Mutations in a nanobody designed against a cupin barrel protein

The target is a Cupin 2 conserved barrel domain-containing protein from a Candidatus Magasanikbacteria bacterium, or possibly one domain of it: MAKREKNLERFIEIFAFTEDTSKQGRVLESVKVGDVYMSRLRIAPGVTTGNYYYSDTNVLMSVECGAVMMYCENVETKERIEMKVKPGEKLIEIGPKVARATKNIGKKDAILIFFSDKPLRSSTSFSYVVI

The starting binder is a nanobody (VHH): QVQLQESGGGLVQAGGSLRLSCVASGRISSSTIMVWFRQAPGKERKFVAAILAGVTIYAESVKGRFTISRDNAKNTVHLQMNSLKPEDTAVYYCHSRNIRSRRRYWGKGTQVTVSS

The two are predicted to dock like this:
Amino acid sequence: MAKREKNLERFIEIFAFTEDTSKQGRVLESVKVGDVYMSRLRIAPGVTTGNYYYSDTNVLMSVECGAVMMYCENVETKERIEMKVKPGEKLIEIGPKVARATKNIGKKDAILIFFSDKPLRSSTSFSYVVI
Amino acid sequence: QVQLQESGGGLVQAGGSLRLSCVASGRISSSTIMVWFRQAPGKERKFVAAILAGVTIYAESVKGRFTISRDNAKNTVHLQMNSLKPEDTAVYYCHSRNIRSRRRYWGKGTQVTVSS
């Protein structure tokens, strides 16, 4: 987990991101701030990443750069949604048991920001092919 | 249970500024994202800005012009709106959403009208 850096005056707090490069074509950076996790995901052009759901994690996400296609499926009801998301267009909440995959459909890196109550790479994530 | 009350809306000429405030009746936890939405007549409610744990997110149409901030001591969220345009005319809603409990609250909205 990300560590809180000590500072001498306590009027600022500095948090270092933890980087995860374990999957080709994307970099996930995460930091815990208070009771929430903030994550930044960089996806290379043409790359699809995700194909996970969580048993208990609630996630809020926003696209900050680039253009992506989001694919979501509720693993219990099998209801599906596919949507194109442009920067600054939507704030999307993805609850437990909703599998997600994200494809960068642009020509430059896509950058997404996440807030979640638990780390996005955790033991409660389950592989699930959405696309 | 949290109640949200917006204030600071009004009529302003294009290029002007307004500062909206949203006061919460209860403590806003560190797991609570505070969001401003806006809704023009006959249109869907659209995201404007959000703040969680000091991290801010903005709609592309307002970046560089609007600033969201949070005063935890006063349980208040502000939206400083500069360089206003007629297209910013809308009812602005304060919204809170707790990521852990998924509890959600809406304010009643405050009207912002930007004349050309």
């Amino acid at each position: 987990m990300a560590k809180r850096e000590k500072n001498l005056e306590r009027f600022i707090e500095i948090f270092a991101f933890t980087e995860d490069t374990s999957k080709q074509g994307r970099v996930l950076e995460s930091v815990k701030v208070g009771d929430v996790y903030m994550s930044r995901l960089r996806i290379a052009p043409g790359v699809t990443t995700g194909n996970y759901y969580y048993s208990d994690t609630n996630v809020l996400m926003s696209v900050e750069c680039g253009a992506v296609m989001m694919y979501c499926e509720n693993v219990e009801t099998k209801e599906r949604i596919e949507m194109k998301v442009k920067p600054g267009e939507k704030l999307i909440e993805i609850g437990p048991k909703v599998a997600r995959a994200t494809k960068n459909i642009g020509k430059k890196d896509a950058i997404l920001i996440f807030f979640s109550d638990k780390p996005l790479r955790s033991s409660t994530s389950f592989s699930y092919v959405v696309i | 249970q949290v109640q949200l009350q917006e204030s600071g809306g009004g009529l302003v000429q294009a290029g002007g500024s307004l500062r909206l405030s949203c006061v919460a009746s209860g403590r806003i936890s560190s797991s609570t994202i505070m969001v401003w939405f806006r809704q023009a007549p006959g249109k869907e409610r659209k995201f404007v800005a959000a703040i969680l744990a000091g991290v801010t997110i903005y709609a592309e149409s307002v970046k560089g012009r609007f600033t969201i901030s949070r005063d935890n001591a006063k349980n208040t969220v502000h939206l400083q709106m500069n360089s206003l345009k007629p297209e910013d005319t809308a009812v602005y809603y304060c919204h809170s959403r707790n990521i852990r409990s998924r509890r959600r609250y809406w304010g009643k909205g405050t009207q912002v009208t930007v004349s050309s």

The site on the target combines hydrophobic strand residues (Val33, Val36, Met38, Leu60 and Phe115) with polar and acidic ones (Ser62, Glu64, Glu93 and Ser116). Loops contribute Asp35, Asn58, Pro87, Gly88, Leu91, Pro96 and Asp117. Numbering is sequential along each chain and follows no antibody scheme.

All structures, and all judgments of how a mutation affects binding, are computed rather than measured. Each candidate is made from the best design so far, called the reference, and is compared with it.

The first candidate carries S31A in CDR1, and the modelled interaction is essentially unchanged, so the starting design remains the reference. The mutation removes a hydroxyl group. Neither design can be placed reliably on the target, which leaves no contacts to compare.

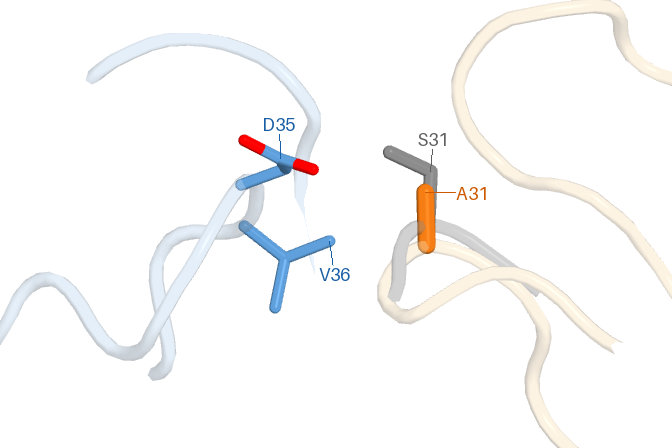
Binder mutation S31A, with the old side chain in gray, the new one in orange, and target Asp35 and Val36 in blue. Only one of the repeated predictions is pictured each time, with dashes for its possible hydrogen bonds; only those that persist from model to model count as bonds in the text.

R100G in CDR3 gives a predicted loss. Glycine removes a positive charge and loosens the backbone, but without a dependable pose for either design the cause stays open.

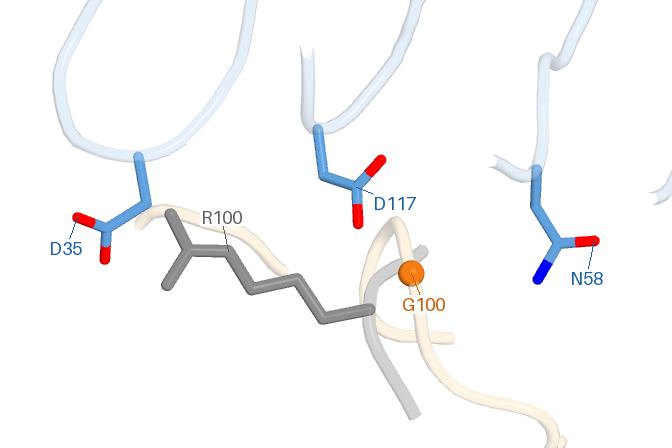
R100G with target Asp35, Asn58 and Asp117.

With A53S in CDR2, the modelled interaction gets weaker. A small nonpolar side chain gains a hydroxyl, and because the binding geometry is still uncertain, no contact accounts for the loss.

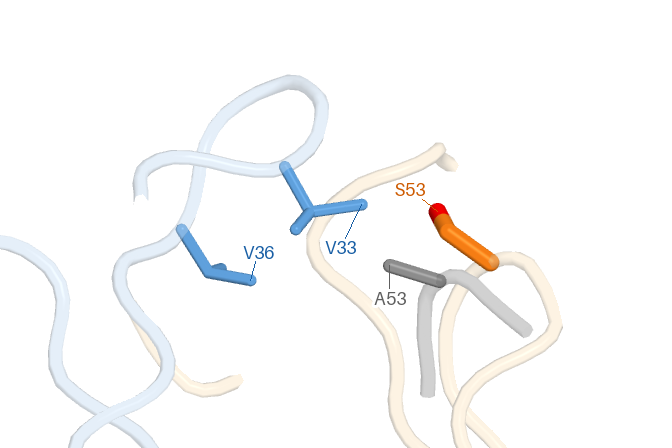
A53S with target Val33 and Val36.

I99V in CDR3 brings a predicted loss. Valine keeps the branching of isoleucine but is one carbon smaller, so size may matter here, although neither design has a pose firm enough to show why.

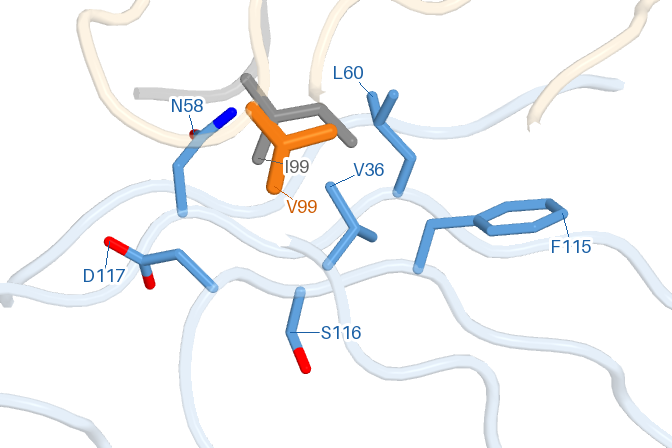
I99V with target residues including Asn58, Leu60 and Ser116.

The same shortening in CDR1, I33V, leaves predicted binding about level. The pose remains unresolved, and the starting design is still the reference.

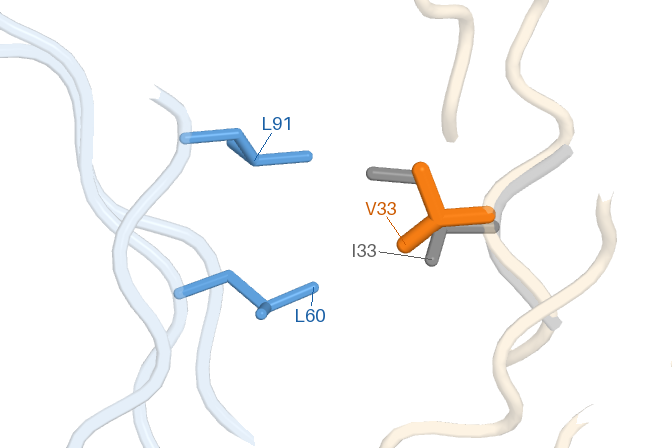
I33V with target Leu60 and Leu91.

S31L makes the modelled interaction stronger and is carried forward. The nanobody now takes a defined position, with its Leu31 resting against target Asp35 and Val36. Since alanine made no appreciable difference here, the benefit probably comes from the reach and nonpolar surface of leucine more than from removal of the serine hydroxyl.

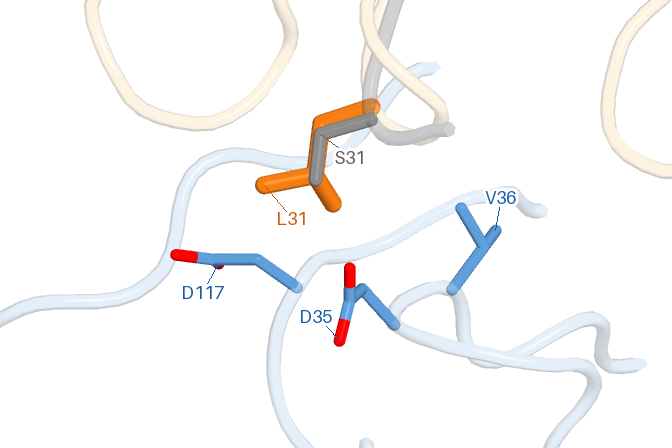
S31L with target Asp35, Val36 and Asp117.

I57L in CDR2 produces a large predicted gain, and this candidate becomes the reference. Binder Ile57 lies against target Ser62, Glu64 and Phe115, whereas Leu57 keeps Glu64 and Phe115 and exchanges Ser62 for Ile113. The two side chains are isomers, which suggests that moving the branch away from the backbone improves the fit to this partly hydrophobic surface.

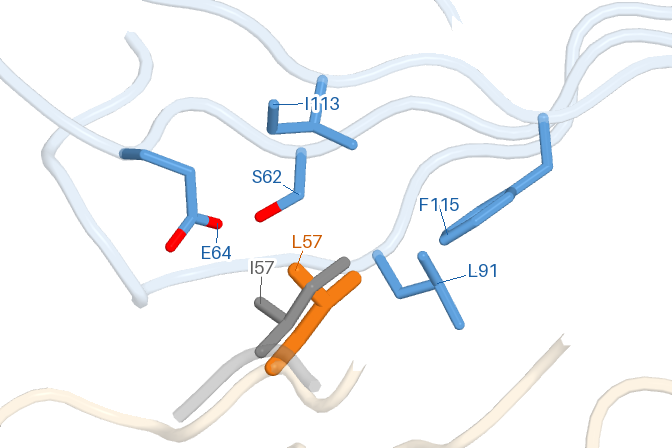
I57L with target Ser62, Glu64, Leu91, Ile113 and Phe115.

The next candidate combines L52M in CDR2 with R100K and S101T in CDR3. Predicted binding stays about the same, and the reference is retained. Binder Met52 meets target Val36 and Phe115 as leucine does. Lys100 still touches target Asp117 but lacks the salt bridge made by arginine, and binder position 101 has no lasting contact in either form. Elsewhere, binder Ile33 gains target Leu91, while binder Leu57 and Ile99 lose target Phe115 and Val36, respectively. These effects may be small or may offset one another.

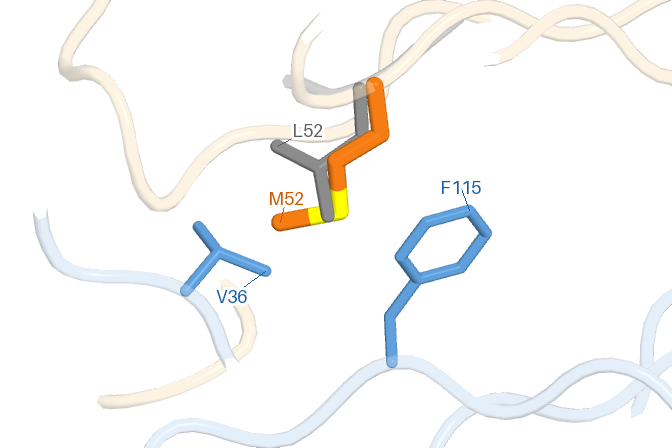
L52M with target Val36 and Phe115.

Together, I33R, L57V and R102E, one in each CDR, cause a large predicted loss. In the reference, binder Ile33 contacts target Leu60 and Phe115, Leu57 contacts target Glu64, Ile113 and Phe115, and Arg102 lies against target Asn58. The candidate has no reliable pose. Placing a charge among hydrophobic residues, shortening a packed side chain and reversing a charge could each contribute, and their effects cannot be separated.

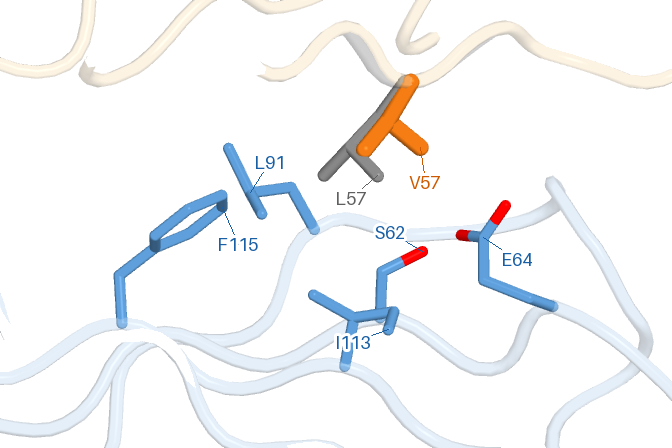
L57V, laid onto the earlier design's pose, with target residues including Glu64, Ile113 and Phe115.

With L52M, T56G and R104S, the modelled interaction gets stronger, and all three enter the reference. Binder Met52 preserves the contacts with target Val36 and Phe115, while positions 56 in CDR2 and 104 in CDR3 make no persistent contact before or after. Binder Leu31 gains target Asp117, but binder Ile33 and Leu57 lose their packing against target Phe115, and binder Ala53 loses target Val36. These shifts do not readily explain the gain. Glycine may let CDR2 settle differently, but no single mutation can be credited.

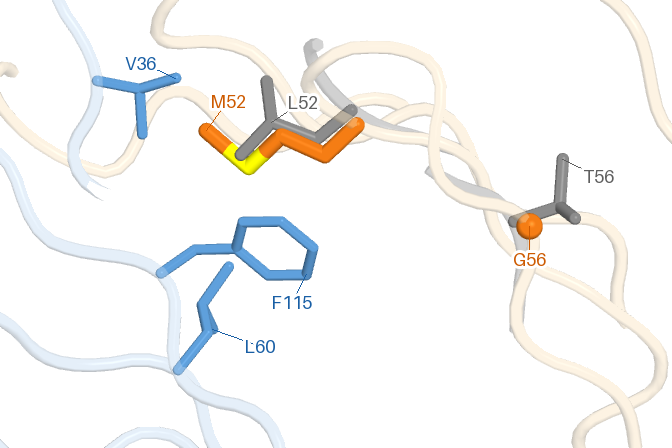
L52M and T56G with target Val36, Leu60 and Phe115.

I99G makes the modelled interaction much weaker. Binder Ile99 sits against target Leu60 and Ser116, and its backbone forms a hydrogen bond to target Asn58. With glycine, the nanobody can no longer be placed with confidence. Glycine retains the backbone groups, so the likely cause is lost side-chain packing, perhaps with added flexibility. This agrees with the earlier loss for valine.

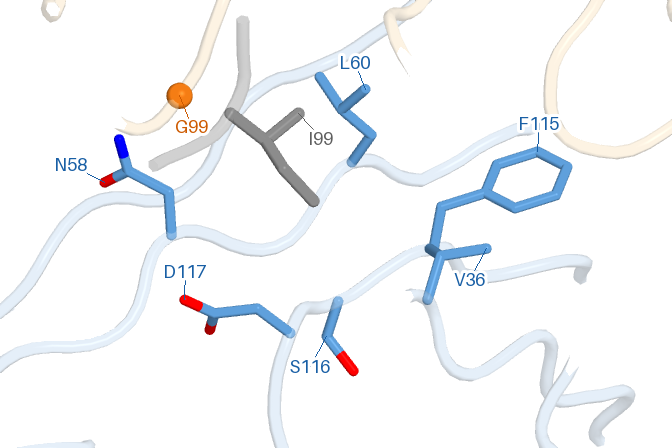
I99G, laid onto the earlier design's pose, with target residues including Asn58, Leu60 and Ser116.

A candidate with V55L and A59T in CDR2 and R100Y in CDR3 shows a large predicted loss. Binder Leu55 keeps the valine's contacts with target Met38 and Phe115 and adds Ile113. Thr59 forms a hydrogen bond to the backbone of target Gly88, which alanine only grazes. Tyr100, however, gives up the arginine's salt bridge and scarcely reaches target Asp117. The missing salt bridge is at most a tentative explanation, because the candidate containing R100K also lacked it and held level. Added contacts evidently do not guarantee a predicted gain.

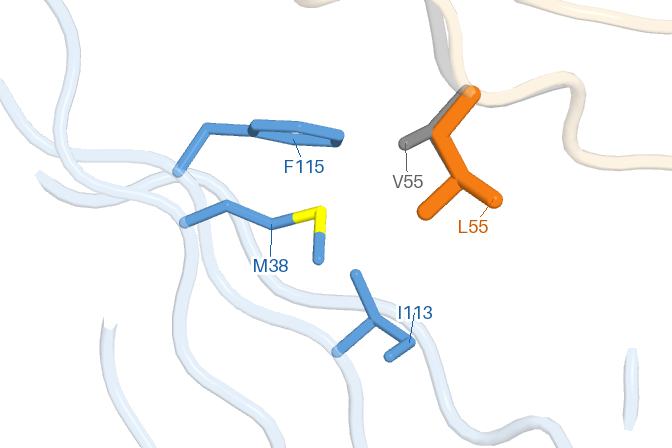
V55L with target Met38, Ile113 and Phe115.

L57N weakens the modelled interaction sharply. In the current reference, binder Leu57 only brushes target Ser62, Glu64, Leu91 and Phe115, yet the candidate has no dependable pose. Asparagine is close to leucine in shape but polar, so nonpolar character seems to matter more than these light contacts suggest.

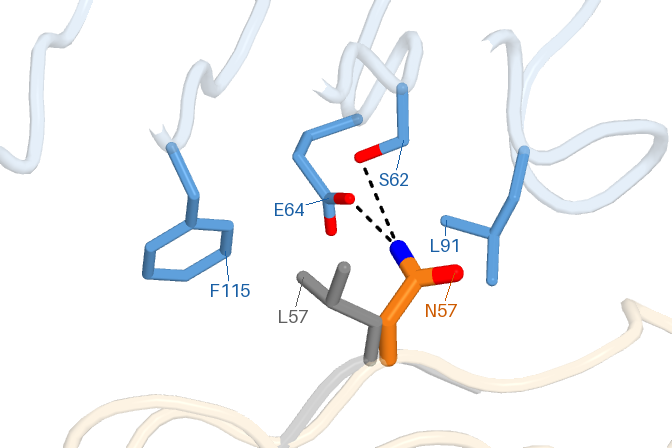
L57N with target Ser62, Glu64, Leu91 and Phe115.

For I99K, the result is a large predicted loss. The pose in which binder Ile99 meets target Asn58, Leu60 and Ser116 gives way to an uncertain one. Lysine has ample length but is flexible and charged. Taken with valine and glycine, it suggests that the position needs both sufficient bulk and hydrophobicity.

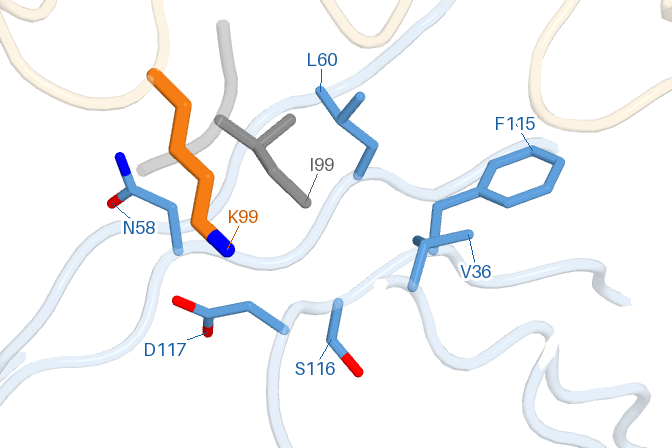
I99K, laid onto the earlier design's pose, with target residues including Asn58, Leu60 and Ser116.

R102I leaves the modelled interaction far weaker. Binder Arg102 lies against target Asn58, and the isoleucine candidate has no well-defined placement. A shorter, nonpolar side chain may suit this polar neighbor poorly, although that contact alone hardly explains the size of the loss.

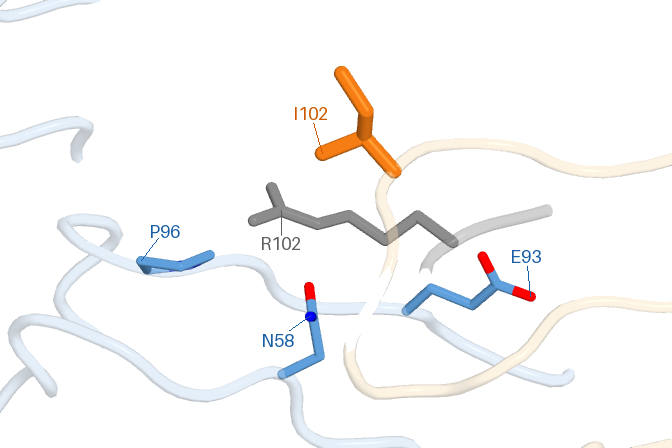
R102I with target Asn58, Glu93 and Pro96.

R102D, at the same position, gives a large predicted loss. Binder Asp102 loses target Asn58 and finds no stable partner. Repulsion from acidic target residues such as Glu93 is possible, but neutral isoleucine also fares badly. The loss of arginine's length and positive charge would fit both results, as well as the earlier candidate containing R102E.

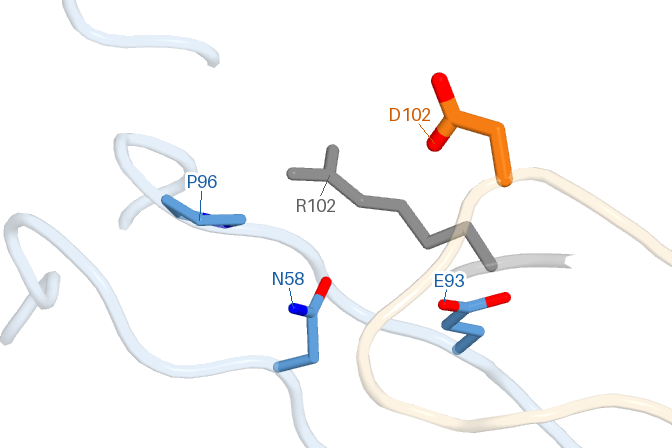
R102D with target Asn58, Glu93 and Pro96.

With L57H, the modelled interaction gets much weaker. Binder Leu57 lightly touches target Ser62, Glu64, Leu91 and Phe115, whereas the histidine candidate cannot be positioned reliably. A rigid, polar ring appears to be a poor substitute, consistent with the preference for leucine over both isoleucine and asparagine.

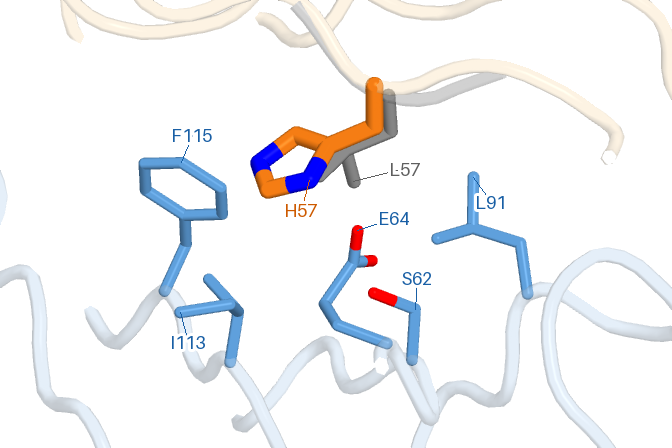
L57H with target Ser62, Glu64, Leu91, Ile113 and Phe115.

The best design overall carries S31L, L52M, T56G, I57L and R104S. It has a confidently modelled interface and shows a large predicted gain over the start. Its sequence is: QVQLQESGGGLVQAGGSLRLSCVASGRISSLTIMVWFRQAPGKERKFVAAIMAGVGLYAESVKGRFTISRDNAKNTVHLQMNSLKPEDTAVYYCHSRNIRSRRSYWGKGTQVTVSS

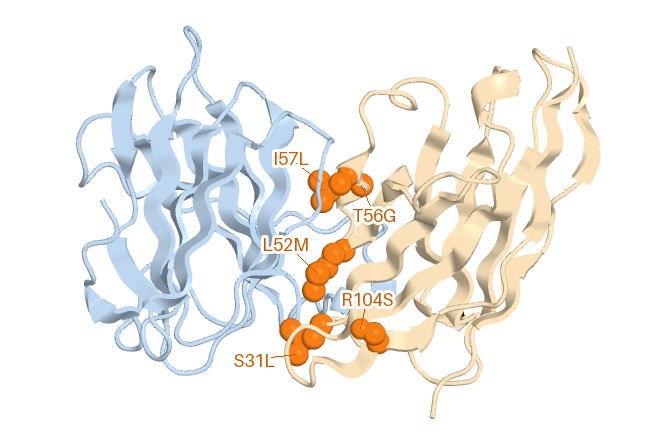
The whole final complex, with the target in pale blue, the binder in pale orange, and side chains that differ from the start as orange spheres.

The predictions favor a binder that covers the target's hydrophobic strands with nonpolar side chains from all three CDRs. In CDR1, Leu31 meets target Asp35, Val36 and Asp117, and Ile33 meets target Leu60 and Leu91. In CDR2, Met52, Ala53 and Val55 together cover target Val33, Val36, Met38 and Phe115, and leucine is the best residue tried at position 57 despite its light final contacts. In CDR3, Ile99 supplies packing against target Leu60 and Ser116 and a backbone hydrogen bond to target Asn58.

Polar and basic binder residues complete the interface. Ser30 forms a hydrogen bond to target Asp35, Arg97 and Arg100 form salt bridges with target Glu93 and Asp117, respectively, and Arg102 rests on target Asn58. Binder positions 30 and 97 were never varied, and Met52, Gly56 and Ser104 are supported only as a group. The predictions favor keeping the arginines at binder positions 100 and 102. They argue against serine at 53, polar residues at 57, smaller or charged residues at 99, glycine at 100, and isoleucine or an acidic side chain at 102.